The target is the PUA domain of tRNA-guanine(15) transglycosylase from Picrophilus torridus.

Target sequence: GLRVVVDDESGRFNANGYNVFFKFIKSFDTGIIPGNETLVVSEDDDLYAVGKAAVSGIEMYYYKSGVAVKVHEGVN

Starting antibody Fv, with heavy chain (HC) and light chain (LC) each numbered sequentially: VH: EVQLVESGGGLVQPGGSLRLSCATSGYTDDDYEVHWVRQAPGKGLEWVASIDPSDGKTNYNQRFKGRFTISLDKSKRTAYLQMNSLRAEDTAVYYCASDEYDFFDYWGQGTLVTVSS VL: DIQMTQSPSSLSASVGDRVTITCRASQSTSSPMGYLRHWYQQKPGKAPKVLISYVDYRQSGVPSRFSGSGSGTDFTLTISSLQPEDFATYYCQHYELQRATFGQGTKVEIK

Predicted structure:
């Protein structure tokens, strides 16, 4: 599936259902389009959460504030 | 254009019950939450409850001790706030608001509830 | 269970003045939760509207004289040059997992 990689601090919160903020994204699949189901993962590809992309993957490169992935379910 | 419209406010005696409605339109999916926020005359905003239409999960302000229940009719795209055992201090304008990205971006006009003998 | 305390509770200022409203959370929150702080404006008889989200992100259509800042427990809303249409009550909010807490509000009056 399409992936957004976050730092571990954000990931711990995302695993509890918190949304993913642009500020904490380390990398992302550029093929993401808004509304895509998106996996929120660690750098080691461990799953933190599943959600819906708010913007395209290319747009994630330019944003500094706000929600990038609306989390529907965290793993915890 | 998202719109929220509250209805159901009015005069009710202490100890009575009232159900408020919040009709939503303009959303294309269930990926938003509906909240109730109240404001007593001359006072500030107080968050009351929320419901997530996608999975039905609810959250409540503990101050109301289970007297208020939020619910949803998905087919009507309408959220409800059932208020029981009403007290004079529950007199307020009740707003519904919607939240997609962790802040309240759309609000209704409010509906007044007056609890008085 | 975070309480949000605003100060001042009211203020009166002249057109053109710089106005600062502060909001204090009852406890510090870890990043990223410290970004779930928002500011709303409410004019008499109207529903609130969001001005600033995520501490410092100005919403579309909000004049550039409004700005937000802060970290940890302390967050501020600044109006760099107060205008007559800024007469309103301002609320800070902490948001967390579909729950919200508002500050008590700050009423801004124009001299």

All structures and effects on binding described here are computed rather than measured.

The first step combines HC D31E with LC P32I, L36E and L97I, and predicted affinity decreases. HC E31 keeps the salt bridge to target K52, and LC I97 still rests on target G17 and Y18. LC I32 reaches target E9 and S10 but gives up F21. LC E36 places a carboxylate where leucine lay against target F21, a plausible cost beside an aromatic ring, though no edit is tested alone. The starting design remains the running best.

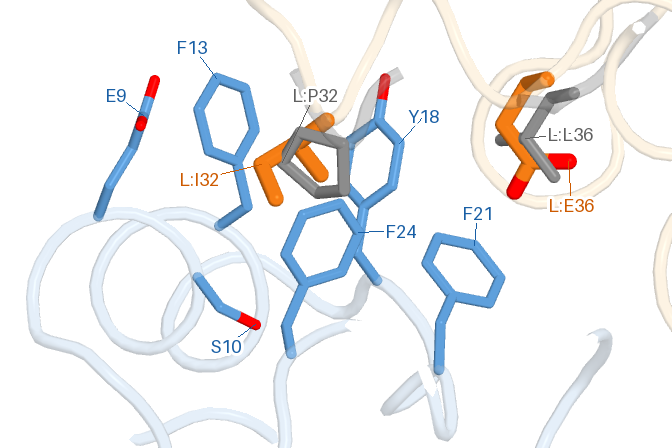
LC P32I and L36E near target F13, F21 and F24, with old side chains in gray, new ones in orange and target residues in blue. The close-ups each come from a single predicted structure, whose polar contacts are dashed; the description keeps to bonds found in a majority of the models.

HC E33Y, made on its own, is expected to hurt. The glutamate forms a salt bridge with target K70, whereas the tyrosine finds no stable contact. HC D31 picks up K70 but loses its hydrogen bond to target H72. This rearrangement apparently cannot make up for the missing acid, and HC E33 stays.

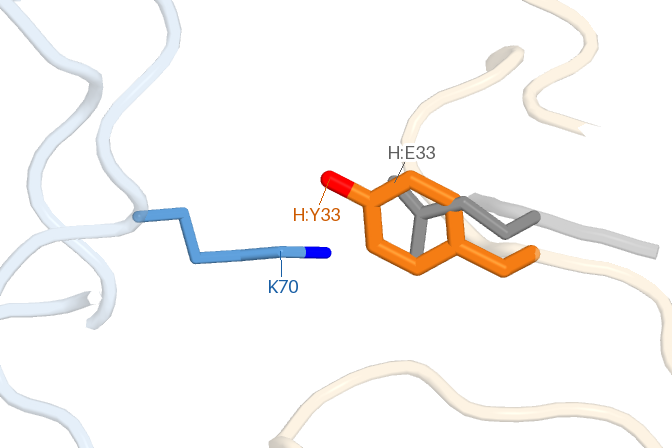
HC E33Y beside target K70.

With LC D56N, predicted affinity decreases. Aspartate and asparagine both merely graze target S65, so the contacts do not explain the loss. The edit is dropped.

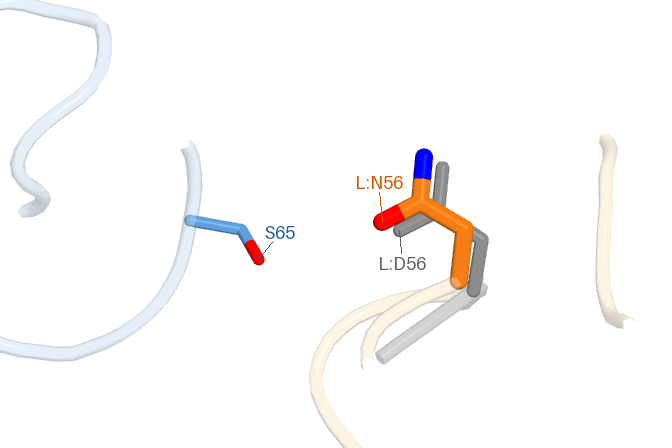
LC D56N beside target S65.

Together, LC Y35V, L36Y and E96I are expected to hurt greatly. In the running best, LC Y35 lies against target K23 and F24, LC L36 against target F21, and LC E96 hydrogen-bonds to target Y18. The variant cannot be placed on the target with confidence, so its contacts are unknown. Changing size or polarity at these neighboring sites all at once may be too disruptive, and none of the edits is kept.

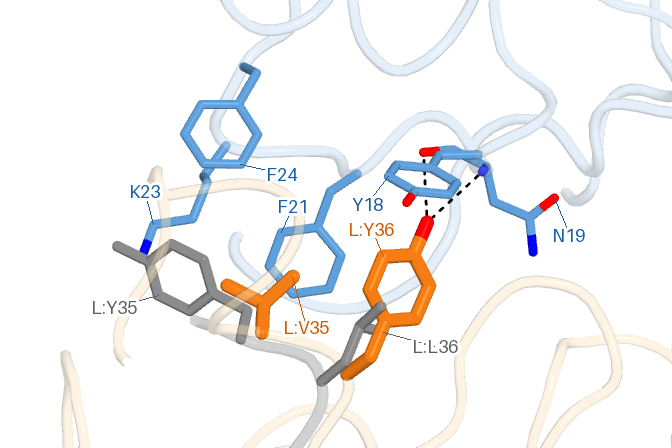
LC Y35V and L36Y with target Y18, F21, K23 and F24.

The next step is LC Y54F, which increases predicted affinity. The ring, in CDR-L2, still covers target G66 and V67 and now also meets F21, as does LC Y35. The tyrosine had no hydrogen bond to the target to lose, and removing its hydroxyl probably lets the ring settle into this nonpolar patch. The variant becomes the running best.

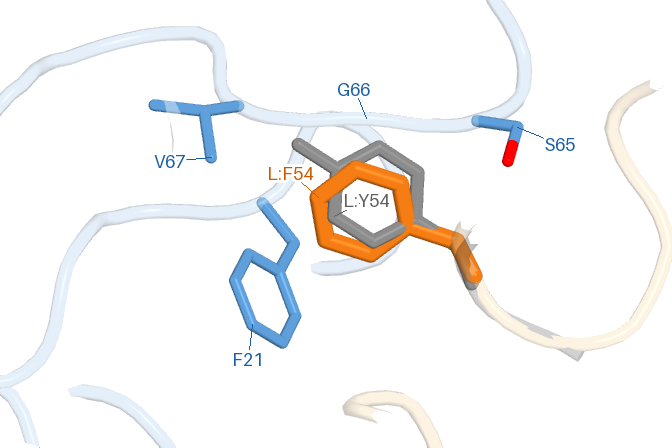
LC Y54F with target F21, G66 and V67.

The same exchange in CDR-H3, HC Y101F, leaves predicted affinity essentially unchanged. Either ring sits on target A54 and V67, which suggests that the hydroxyl neither contributes nor interferes much here. The running best keeps its tyrosine.

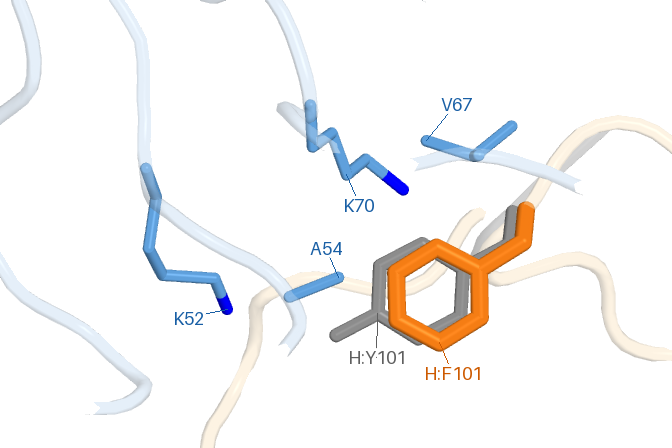
HC Y101F with target A54, V67 and K70.

LC S31P, P32S, Y57R and E96D, introduced together, are expected to help. The proline moves one place along CDR-L1 and touches target E9. LC S32 gives up contact with target F24 but hydrogen-bonds to E9 through both backbone and side chain, and LC S30 bonds to E9 too. Unlike proline, serine has a backbone NH to donate.

In CDR-L2, LC R57 adds a hydrogen bond to the backbone of target S65, and LC D56 now bonds to that serine as well. The shorter LC D96 preserves the bond to target Y18. These polar gains may outweigh the contacts that HC D31 loses, including its bond to target H72, although no single edit can be credited. All four are carried forward.

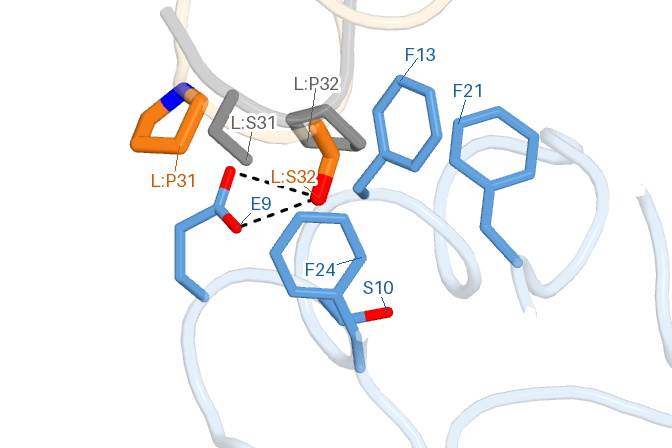
LC P32S and S31P with target E9, F13 and F24.

Predicted affinity decreases when HC V34I is combined with LC S32Y, F54Y and D56S. HC position 34 has no lasting target contact in either form. LC Y32 spreads across target F13, Y18, F21 and F24 and bonds to the backbone of N19, but the hydrogen bonds to target E9 disappear. LC S56 loses the bond to target S65, and LC Y54 restores a hydroxyl already seen to be unfavorable. Broader contact does not rescue the set, and it is discarded.

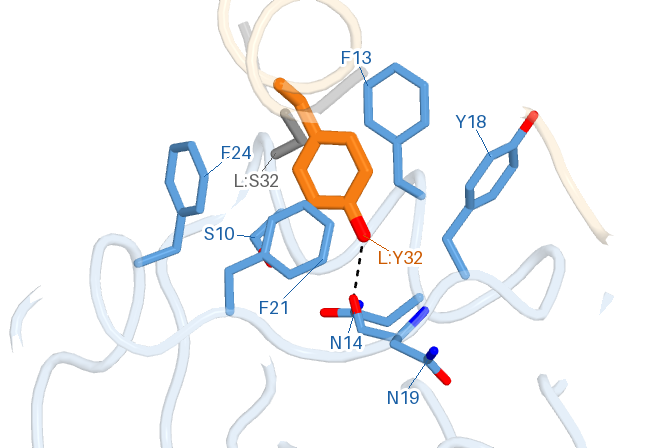
LC S32Y with target F13, Y18, N19, F21 and F24.

For LC S32I, Y35D and L97M, little net change in affinity is predicted. LC I32 trades the hydrogen bonds to target E9 for wider packing that takes in F21 and F24. LC D35 leaves target F24 but forms a salt bridge with K23, while LC M97 adds contact with target G17. Gains and losses may cancel, and the running best stands.

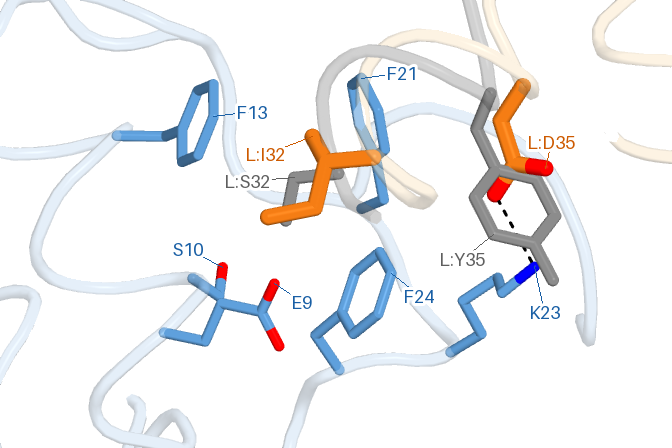
LC S32I and Y35D with target E9, F13, F21, K23 and F24.

A step comprising HC D29N, LC Y35W and LC F54I sharply decreases predicted affinity. The neutral HC N29 loses the salt bridge to target K52. LC W35 and I54 touch the same target residues as their predecessors, though not necessarily with the same fit. Hydrogen bonds to target E9 and K70 also go, and a new salt bridge from LC D56 to target K23 does not compensate. The lost acid is one likely contributor, and the edits are set aside.

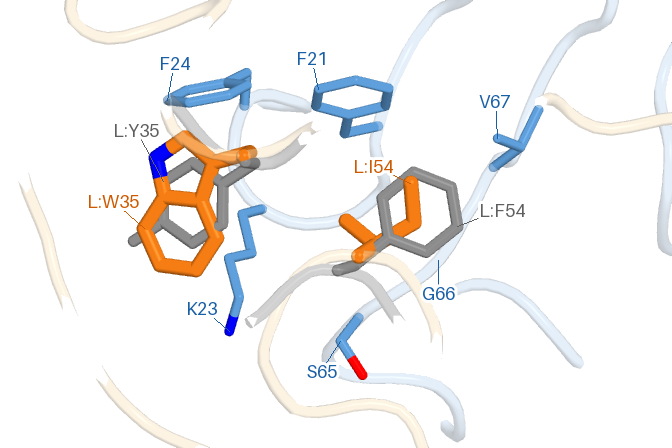
LC F54I and Y35W with target F21, K23, F24, G66 and V67.

The combination of HC E33D, LC S32R and LC F54L is expected to hurt. LC R32 forms salt bridges with target D7 and E9, an apparently good match. However, HC D33, shorter by a methylene, no longer reaches target K70, and LC L54 loses target V67. The lysine seems to need an acid of sufficient length as well as the matching charge. The running best is unchanged.

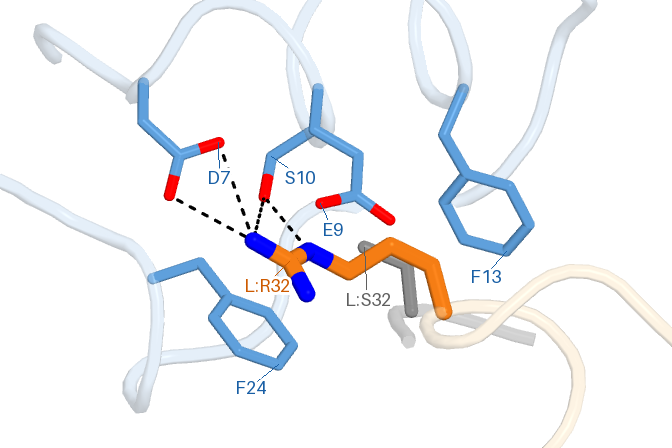
LC S32R with target D7, E9, S10 and F13.

HC Y32P, LC Y35V and LC F54Y bring a large decrease in predicted affinity. HC Y32 only brushes target K70, yet in the proline variant both HC D29 and D31 lose their salt bridges to target K52, with HC D30 taking over. Proline may distort CDR-H1 and so misplace its acids. The small LC V35 also falls short of target K23, and the hydroxyl returns at LC position 54. Nothing is retained.

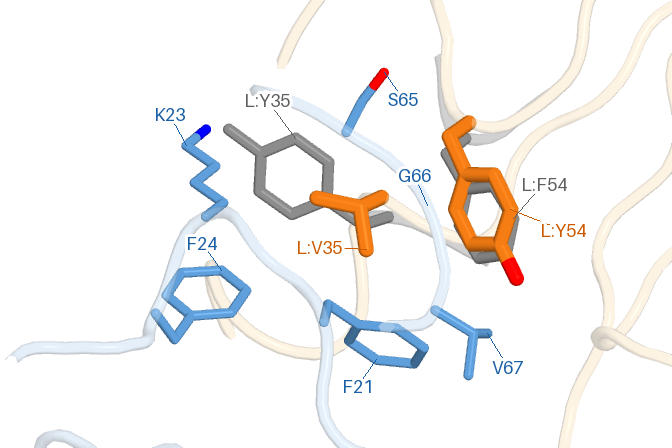
LC F54Y and Y35V with target F21, K23, F24 and V67.

With HC F103Y, LC S32E and LC Y35M, predicted affinity increases. HC position 103 makes no persistent target contact before or after. LC M35 covers target F21, K23 and F24 as the tyrosine did, perhaps fitting more easily because it is flexible. LC E32 packs against target E9, S10, F13 and F24, and HC D31 regains its bond to target H72.

The hydrogen bonds to target E9 are lost, however, and LC E32 brings negative charge close to target D7 and E9. The gain may therefore come in spite of that charge, and the contacts do not settle which edit is responsible. All three enter the running best.

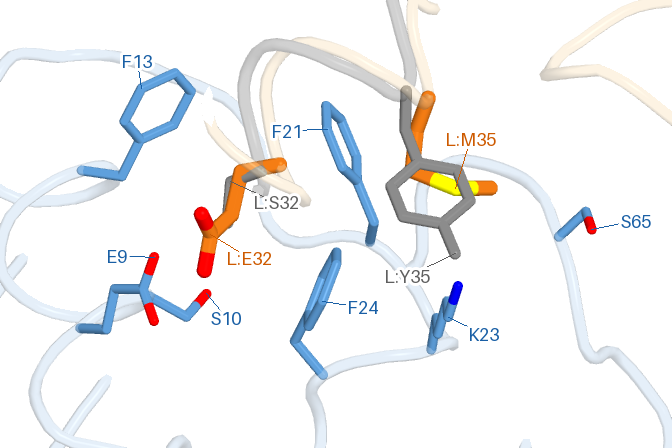
LC S32E and Y35M with target E9, F13, F21, K23 and F24.

Making HC E33Y and Y101F alongside LC M35Y and F54Y is expected to hurt severely. HC Y33 again forfeits the salt bridge to target K70, and HC F101 loses contact with that lysine. LC Y35 retains the methionine's partners, while LC Y54 slips off target S65. Earlier single edits favor both HC E33 and LC F54, so giving up both probably explains much of the drop. The set is rejected.

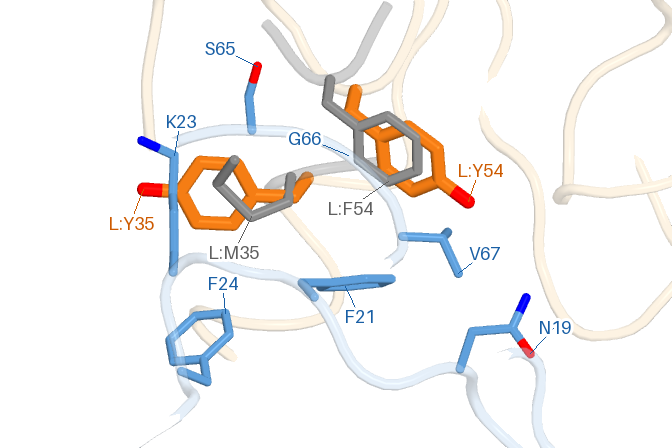
LC F54Y and M35Y with target F21, K23, F24, S65 and V67.

Predicted affinity decreases steeply with HC Y32R and Y101F plus LC L36S and L97Y. HC R32 makes no stable target contact and puts positive charge in the acidic loop that faces the target's lysines. HC F101 loses touch with target K70, and HC D31 loses its backbone bond to it. LC S36 leaves target Y18 and scarcely reaches F21, while LC Y97 adds contact with target G17. Weaker engagement of both the lysine and the aromatic patch could account for the result, and these edits are not adopted.

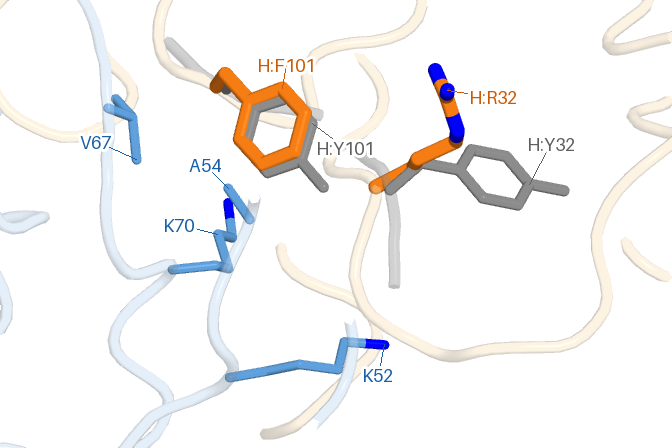
HC Y101F and Y32R with target K52, A54, V67 and K70.

The best design overall is thus the one produced by HC F103Y, LC S32E and LC Y35M. Relative to the start it carries HC F103Y and LC S31P, P32E, Y35M, Y54F, Y57R and E96D. Its interface is modelled with confidence, and its predicted affinity is much higher.

Its sequence is: VH: EVQLVESGGGLVQPGGSLRLSCATSGYTDDDYEVHWVRQAPGKGLEWVASIDPSDGKTNYNQRFKGRFTISLDKSKRTAYLQMNSLRAEDTAVYYCASDEYDYFDYWGQGTLVTVSS VL: DIQMTQSPSSLSASVGDRVTITCRASQSTSPEMGMLRHWYQQKPGKAPKVLISFVDRRQSGVPSRFSGSGSGTDFTLTISSLQPEDFATYYCQHYDLQRATFGQGTKVEIK

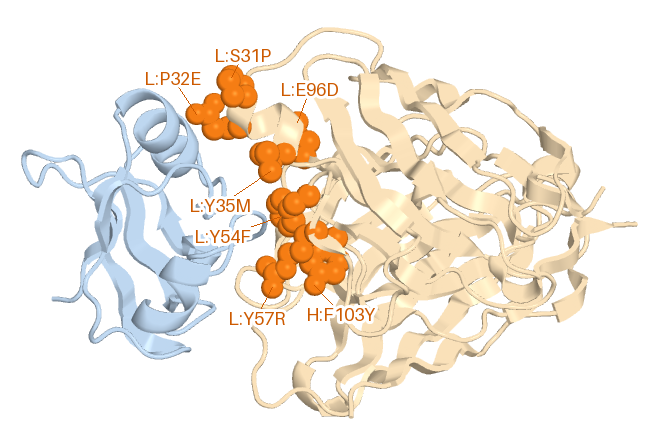
The whole final complex, with the target in pale blue, the binder in pale orange and side chains that differ from the start as orange spheres.

On the heavy chain, the predictions favor acids facing target K52 and K70: HC D29, D31, E100 and, with the most direct support, the full-length glutamate at HC position 33. Either tyrosine or phenylalanine at HC position 101 can cover target A54 and V67. On the light chain, they favor nonpolar side chains against target F13, Y18, F21, F24 and V67, most clearly LC F54, accompanied by LC M33, M35 and L36. Hydrogen bonds complete the interface, from LC D56 and R57 to target S65, LC D96 to target Y18 and HC D102 to target N19. LC position 32 accepts varied chemistry, with no preference isolated.

Single edits argue against tyrosine at HC position 33 or LC position 54, and against asparagine at LC position 56. Combined edits suggest, less firmly, avoiding neutralized or shortened CDR-H1 acids, proline or arginine at HC position 32, valine at LC position 35 and polar replacements for LC L36.